A phenylalanine in a loop near the N-terminus of the target, carboxy-S-adenosyl-L-methionine synthase from Gammaproteobacteria, marks a site built mostly from helices and loops. The binder is a 92-residue minibinder, followed here through a ranked series of variants. All structures and changes in binding are computed, not measured.

Target sequence: MRNVTMNDPDDLFDRPSVPVKPFEFDADVARVFPDMVRRSVPGYAELVGLTGLIARRAVRPGTKCYDLGCSLGAVTRELLLQTPSDVAVIAVDASEAMIEGMGARLAGVPGIERLMPLCADLEAVEVSGAGLVVLNLTLQFIPPARRDALMARLRAGLVPGGMLVLAEKVEIPDAQGGRLMRTLHEDFKRANGYSELAISRKRAALERVLVPETVETHERRLRDAGFAGYSRWFQNLNFVAWVAWT

Starting binder and first lead: MDEFYKLLLELLSENLEIFKEMVEGIFSSEKNKEFGDKLFEIVKNKDLESFKKMLNISQFALLIVASVVFLENDPEQEEIKGELEEIYFSMI

This is the structural model for those sequences.
């Protein structure tokens, strides 16, 4: 007797894959992208690892973690490794290629079944039931006028006892200190193999285009969003990270 | 602020022959060839508004990285590679 399911020639289940993603992620891009981040951010491995330790202490069973702007999942990996088995890890990036690349890189990581990848604009994500929200070098890409509202919405999405981690490049307002930190960051990037000629001539012009916010601006934003407190726990040159609690 | 998009668009549009090769290499599969062709036309026409709509910030970063990867084995294009890296470098 032939075991025949209904043959549905117009069946959507057999539809050819439609290109959904503008980029395909390959092994060379997977190799180069994390390297460019490490060459640009002093102390990046420590920043990511310590975020994981904060998650281990902060995240209660039955809550969610959000990695907003997850990229290839450096923080997402730490959240999977460090949080309880009943915590969903929601990793958000607006690039489908990033989401797919993260999935491939994190294949086999303990806890991977808890990963909930989401290809979306992070400002459109409704955060709720969160034990932890992470903005790791992400807020800087939101227009300044919208950052206060975003922070307030993220605060509202945290459960009681929930926390937020914020890491950002900052501007140092003291004129001498600010110049020194910018120069040392440029020296760090040069030491990591960028061309001296390309770096020196075009960088000065480009650095005037994007001006980071100050520590005080970020801390005012945390206070205005209604966090009960916050603490700085990382600084490496002009990169700073906070944890804020409800 | 649009200045990084403008800088990348200018760099690519000033180097259309190499950018065509990059698009053909980066977007070579059936799944993404149409995207690459559209991107090439947007850059050829210097259409900043379409460029910004087509590439969110993550895709912008990925285009730079994929272009750097494409150029790794072309010593004659070291200047373009360096300019791509500098745009990425200045975003951080």
């Amino acid at each position: 007797m032939r075991n025949v399911t209904m043959n549905d020639p117009d069946d959507l289940f057999d539809r050819p894959s439609v290109p959904v993603k503008p980029f395909e992620f390959d092994a060379d891009v997977a190799r180069v992208f994390p390297d460019m981040v490490r060459r640009s951010v002093p102390g990046y491995a420590e920043l990511v690892g310590l975020t994981g330790l904060i998650a281990r202490r902060a995240v209660r069973p039955g809550t969610k973690c959000y990695d907003l702007g997850c990229s290839l999942g450096a923080v997402t990996r730490e959240l999977l490794l460090q949080t309880p088995s009943d915590v969903a890890v929601i990793a958000v990036d607006a690039s489908e290629a990033m989401i797919e690349g993260m999935g491939a890189r994190l294949a086999g990581v303990p806890g991977i079944e808890r990963l909930m990848p989401l290809c979306a604009d992070l400002e459109a994500v409704e955060v709720s039931g969160a034990g932890l929200v992470v903005l790791n070098l992400t807020l800087q890409f939101i227009p300044p006028a919208r950052r206060d509202a975003l922070m307030a919405r993220l605060r509202a999405g945290l459960v009681p006892g929930g926390m937020l981690v914020l890491a950002e490049k900052v501007e140092i307002p003291d004129a001498q200190g600010g110049r020194l930190m910018r120069t040392l960051h440029e020296d760090f990037k040069r030491a990591n193999g960028y061309s001296e000629l390309a770096i020196s001539r075009k960088r000065a012009a480009l650095e005037r285009v994007l001006v980071p916010e100050t520590v005080e601006t970020h801390e005012r934003r945390l206070r205005d969003a209604g966090f009960a407190g916050y603490s700085r726990w990382f600084q490496n040159l002009n990169f700073v990270a906070w944890v804020a609690w409800t | 602020m649009d200045e990084f998009y403008k800088l990348l668009l200018e760099l690519l549009s000033e180097n259309l022959e190499i950018f065509k090769e990059m698009v053909e290499g980066i977007f070579s599969s059936e799944k993404n060839k149409e995207f690459g062709d559209k991107l090439f036309e947007i850059v050829k026409n210097k259409d900043l508004e379409s460029f910004k709509k087509m590439l969110n910030i993550s895709q912008f970063a990925l285009l730079i990285v994929a272009s750097v990867v494409f150029l790794e084995n072309d010593p004659e294009q070291e200047e373009i590679k360096g300019e791509l890296e500098e745009i990425y470098f200045s975003m951080i």

Trial 1 is E86Y, in binder helix 6, where the glutamate lies against target K202 and L206. The edit is predicted to leave binding about level with the current lead. The tyrosine adds target A198, I199 and R203 and hydrogen-bonds to the backbone, but binder E85 loses its salt bridge to target R39, which may offset the gain.

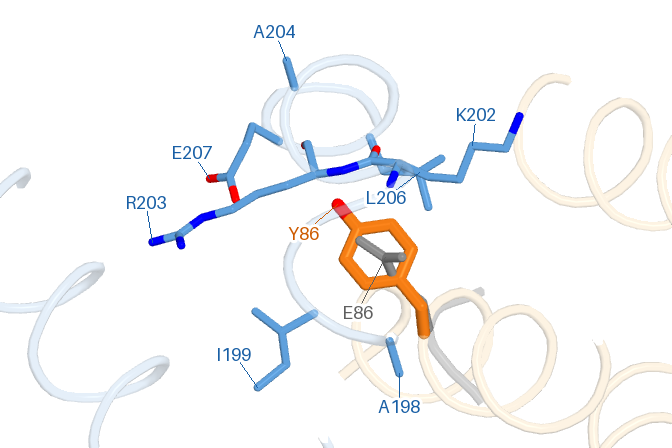
E86Y, with the old side chain gray, the new one orange, and target residues including K202, R203 and L206 blue. Only one of the repeated predictions is pictured each time, with dashes for its possible hydrogen bonds; a bond that most other predictions lack is treated as absent in the text.

Trial 2, S58Y/E86I, changes the same glutamate along with a helix 5 serine that hydrogen-bonds to target D93 and touches S95. The variant is predicted to bind less strongly than the current lead. No reliable pose emerges. Crowding near D93 is plausible, but the two edits cannot be separated here.

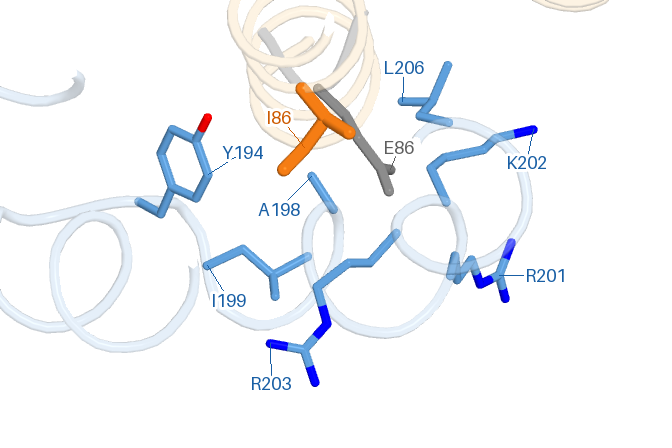
E86I beside target K202, R203 and L206.

Trial 3 is F35Y/E86A, pairing that glutamate with a helix 3 ring that rests on target P22. Computed affinity roughly holds. Binder Y35 keeps P22 and A86 touches target A198, suggesting that position 86 needs neither charge nor length.

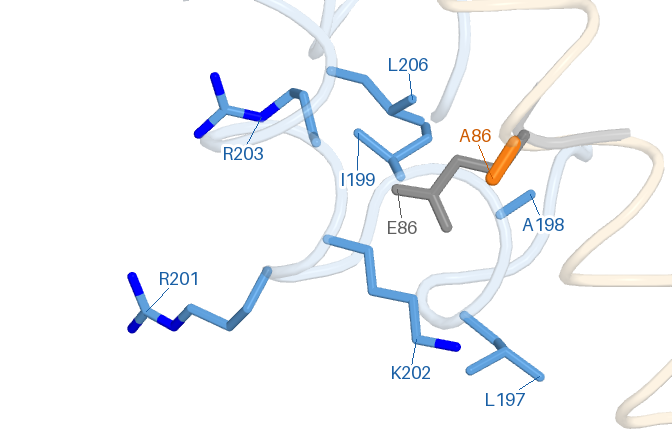
E86A beside target A198, K202 and L206.

Trial 4, I92Y, alters the binder's C-terminal residue, which touches target S40 and F239 and hydrogen-bonds through its backbone to K169. Predicted affinity goes up, and the variant becomes the current lead. The tyrosine keeps S40 and the backbone bond while trading F239 for target V41, L137 and F141. The larger ring probably fills this mostly nonpolar recess better.

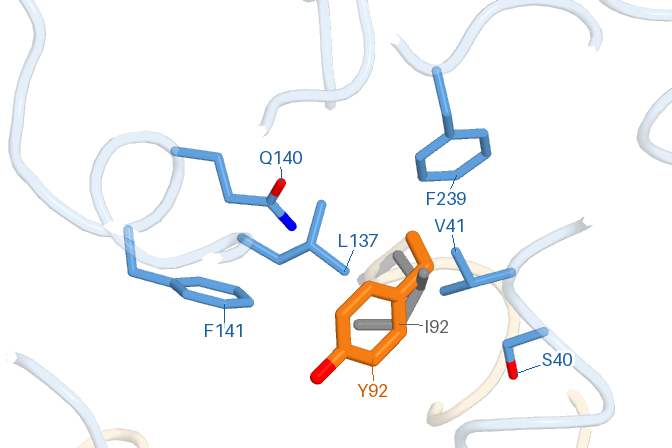
I92Y among target S40, V41, L137, F141 and F239.

Trial 5 is F27Y/E85N. Binder F27, in a loop, lies on target P22 and F23, while E85 in helix 6 touches target M36. Once the edits are introduced, the modelled interaction weakens. The pose shifts: Y27 has no stable partner, N85 meets target L197, and binder F35 and Q59 let go of P22 and F23. A looser hold on that target loop may be the cause, though either edit could be responsible.

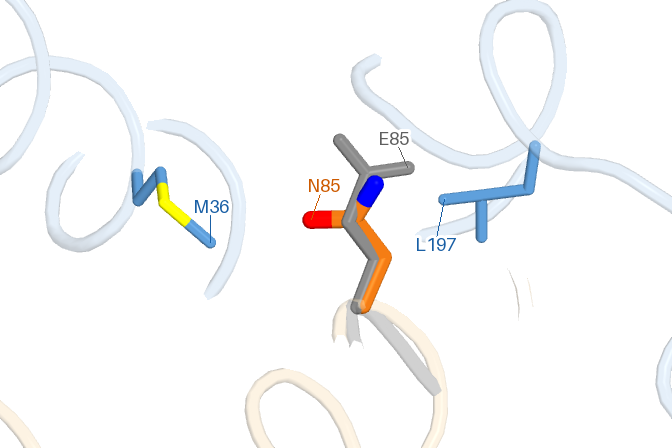
E85N near target M36 and L197, with the old binder overlaid on the new pose.

Trial 6, L62K, replaces a helix 5 leucine seated among target F23, F33 and M98. Against the current lead, it is predicted to make a far poorer binder. The complex cannot be modelled with confidence, likely because burying a charge among these nonpolar side chains is costly.

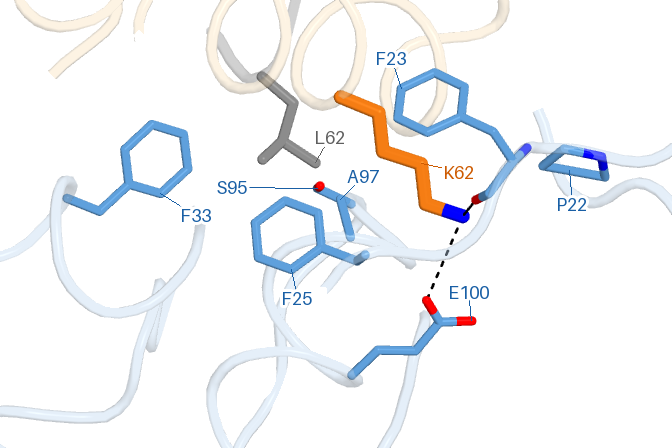
L62K near target F23, F25 and F33.

Trial 7 is L7E, in helix 1, where the leucine touches target L206. The variant is expected to bind about as strongly as the current lead. The glutamate still reaches L206, so this spot may be open enough for its carbons to make contact while its charge stays in water.

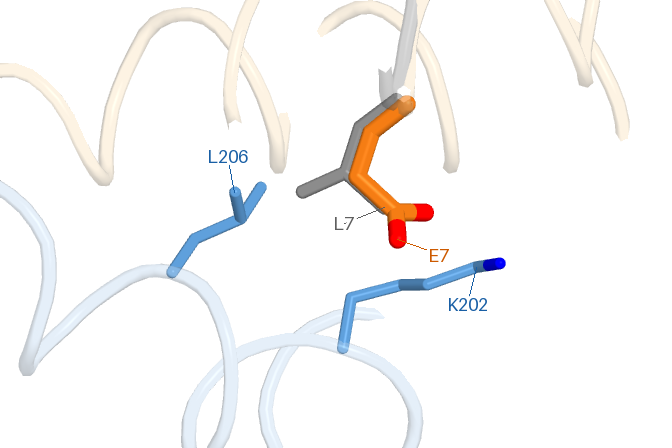
L7E beside target K202 and L206.

Trial 8, S58L, changes only the serine that hydrogen-bonds to target D93 and touches S95. As a result, predicted affinity decreases sharply. There is no dependable pose to inspect, but leucine cannot make that bond, and both it and the earlier tyrosine are probably too bulky for the space.

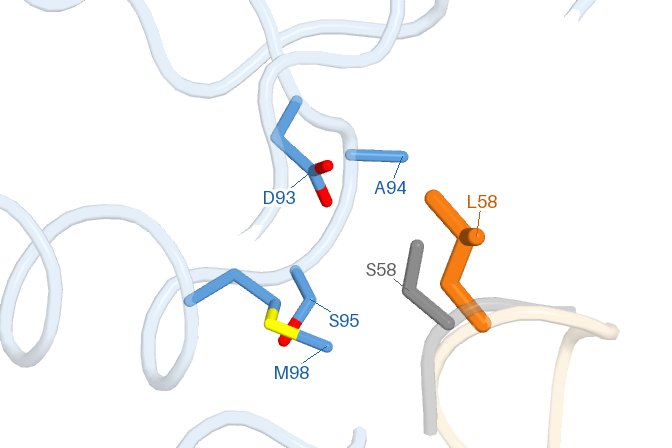
S58L among target D93, A94, S95 and M98.

Trial 9 is S29N/E86V. In the current lead, loop residue S29 hydrogen-bonds to target E24, and binder E86 sits near the like charge of target E186. Predicted affinity stays about the same. The asparagine preserves the E24 bond and the valine touches target L197. Removing the possible repulsion brings no evident benefit in this pairing.

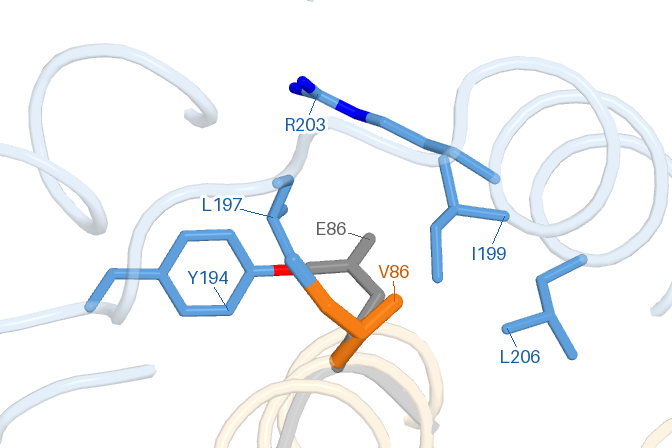
E86V near target Y194, L197 and R203.

Trial 10 is M54L/Q59D. Binder M54 in helix 4 has no lasting target contact, and Q59 in helix 5 leans on target F23. With both edits in place, the computed interaction strengthens, and this variant becomes the current lead. D59 keeps F23 and gains a hydrogen bond to target S95, while binder S58 moves its packing from S95 to target M98. The new bond is a plausible reason, but an indirect effect of L54, still without a steady partner, cannot be excluded.

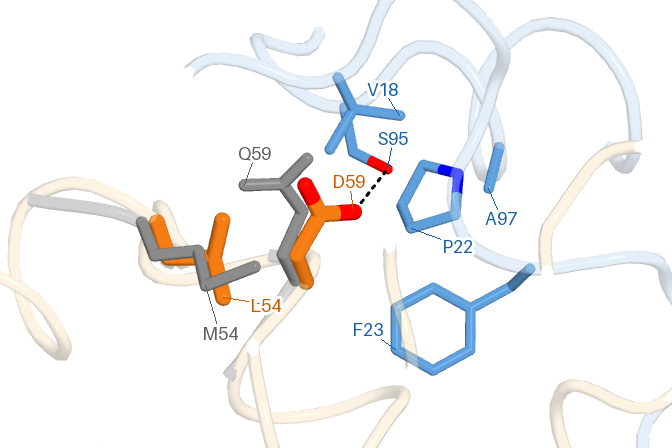
Q59D and M54L, shown with target P22, F23 and S95.

Trial 11, E3A/F4R, changes helix 1 neighbours that both touch target V209, with F4 also reaching L210. The pair is predicted to leave the binder essentially unchanged in strength. A3 loses its contact, while R4 retains L210, suggesting that the V209 contacts contribute little.

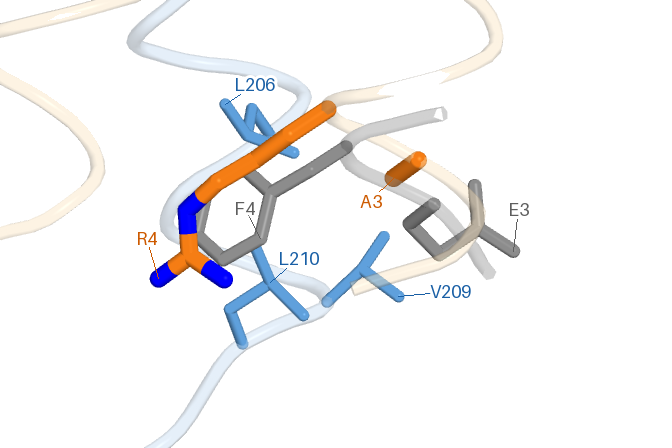
F4R and E3A beside target L206, V209 and L210.

Trial 12 is N32S/N56S, both in binder loops. N32 only grazes target K21, P22 and E24, whereas N56 touches target A94 and hydrogen-bonds to its backbone. The variant is modelled to bind about as well as the current lead. S32 remains marginal, and S56 keeps the A94 contact without the bond, which therefore seems dispensable.

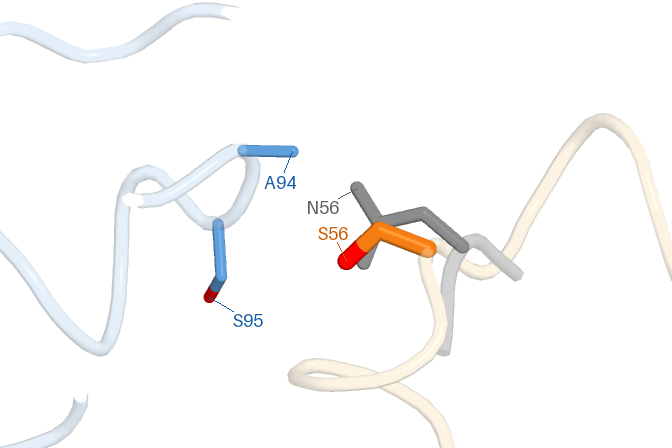
N56S beside target A94 and S95.

Trial 13, M1V, shortens the binder's N-terminal side chain, which rests against target F141. Predicted affinity more or less holds. Valine touches the same ring, so a smaller nonpolar group apparently serves as well.

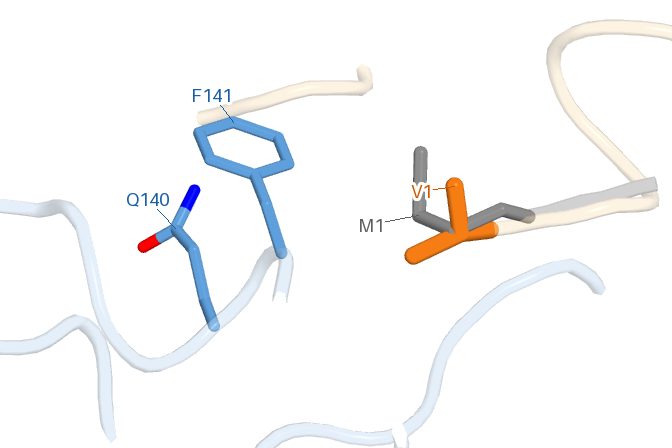
M1V beside target Q140 and F141.

Trial 14 is E72D, at a helix 5 glutamate that forms a salt bridge with target R31. Computed affinity stays about where it is. The shorter aspartate loses the bridge, which may be worth little because water competes well for such charges.

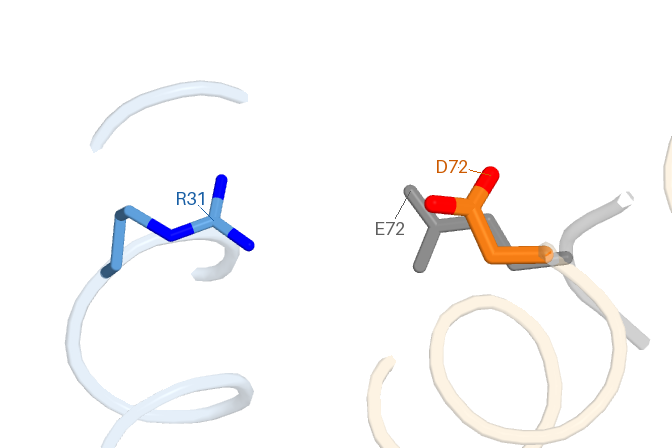
E72D near target R31.

Trial 15, E83Q, neutralizes a helix 6 glutamate that in the current lead lies against target R201 and pairs with its charge. The modelled interaction persists much as before. The glutamine touches target A198 instead, and again a salt bridge appears expendable.

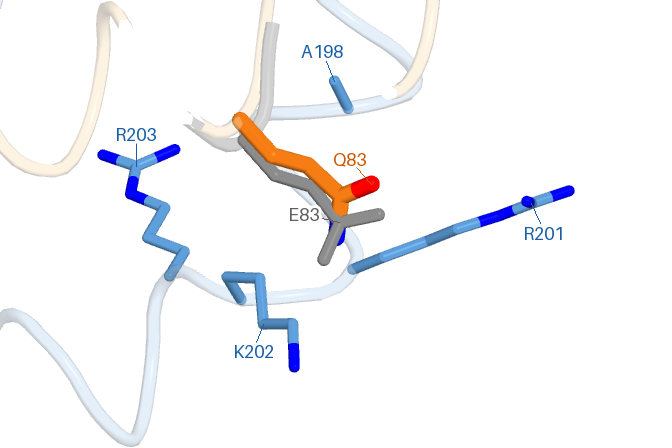
E83Q near target A198, R201 and K202.

Trial 16 is F89Y, in helix 6, where the ring sits against target M36, K189 and Y194 and the backbone hydrogen-bonds to K189. Against the current lead, it is predicted to give a comparable binder. Tyrosine keeps all of this and adds a hydrogen bond to target R39, which perhaps only repays the cost of taking its hydroxyl out of water.

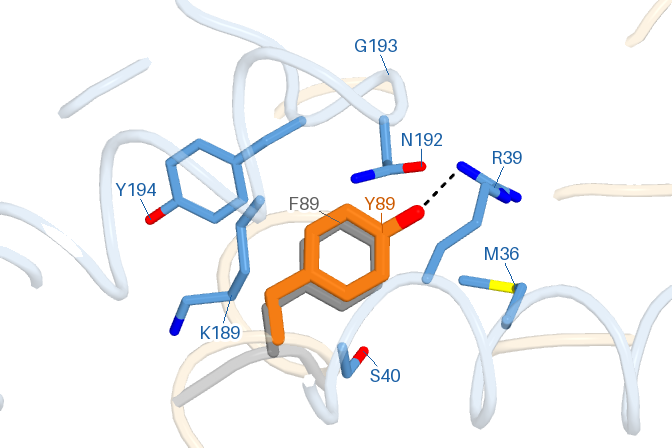
F89Y among target M36, R39, K189 and Y194.

Trial 17, Y88F, removes the hydroxyl from a helix 6 ring that touches target M36. The variant is predicted to bind more strongly and becomes the current lead. F88 reaches target F33 and V37 as well as M36, and binder Y92 also gains V37. Without a polar tip, the ring can probably settle further into this hydrophobic patch.

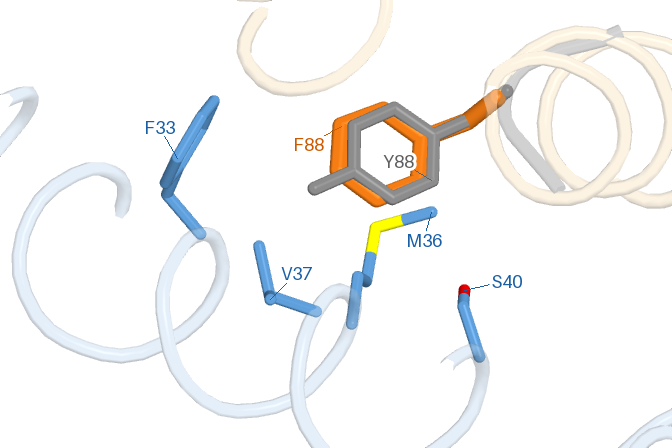
Y88F among target F33, M36, V37 and S40.

Trial 18 is F4Q/E85R, replacing residues that touch target L210 and M36, respectively. Expected affinity changes little as a result, so the current lead stays. Q4 just brushes target V209, while R85 keeps M36 and adds target Y194. Both positions may simply be tolerant, or a loss at one may cancel a gain at the other.

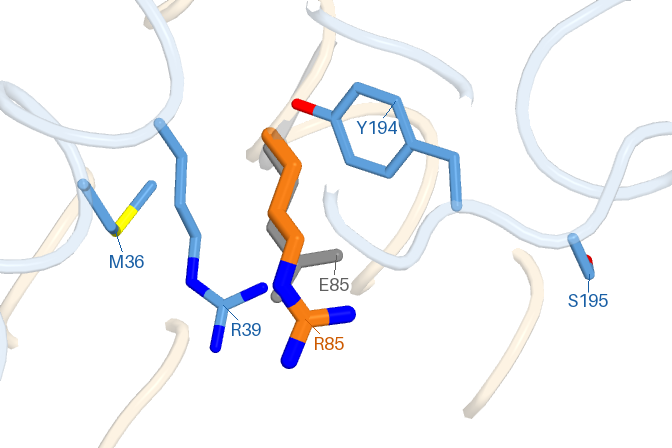
E85R near target M36, R39 and Y194.

The best design overall is the trial 17 variant, carrying M54L/Q59D/Y88F/I92Y. It is predicted to bind far better than the starting binder, and its interface is modelled with confidence.

Final sequence: MDEFYKLLLELLSENLEIFKEMVEGIFSSEKNKEFGDKLFEIVKNKDLESFKKLLNISDFALLIVASVVFLENDPEQEEIKGELEEIFFSMY

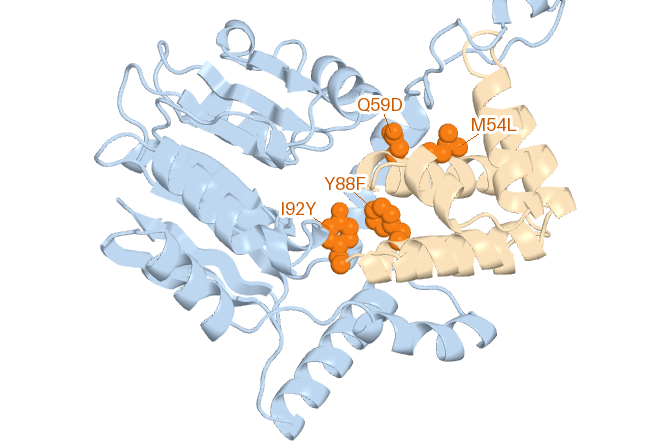
The whole final complex, with the target pale blue, the binder pale orange, and side chains that differ from the start as orange spheres.

The predictions favor a binder that grips this target with helix 5, helix 6 and the C-terminus. On helix 5, they favor a small hydrogen-bonding serine at 58 facing target D93 and a nonpolar leucine at 62 among target F23, F33 and M98. Aspartate at 59, bonded to target S95, is also favored, though it is tested only together with leucine at 54. Toward the C-terminus, they prefer phenylalanine at 88 against target F33, M36 and V37, and tyrosine at 92 against target S40, V41 and L137. Either ring suits position 89.

They argue against bulk at binder position 58 and a buried charge at 62 and, less certainly, against disturbing binder F27 on target P22 and F23. The edits tried in helix 1 and at 72 and 83 make little predicted difference, as do most at 86. Close fit in the target's nonpolar patches and around D93 appears to matter more than the salt bridges.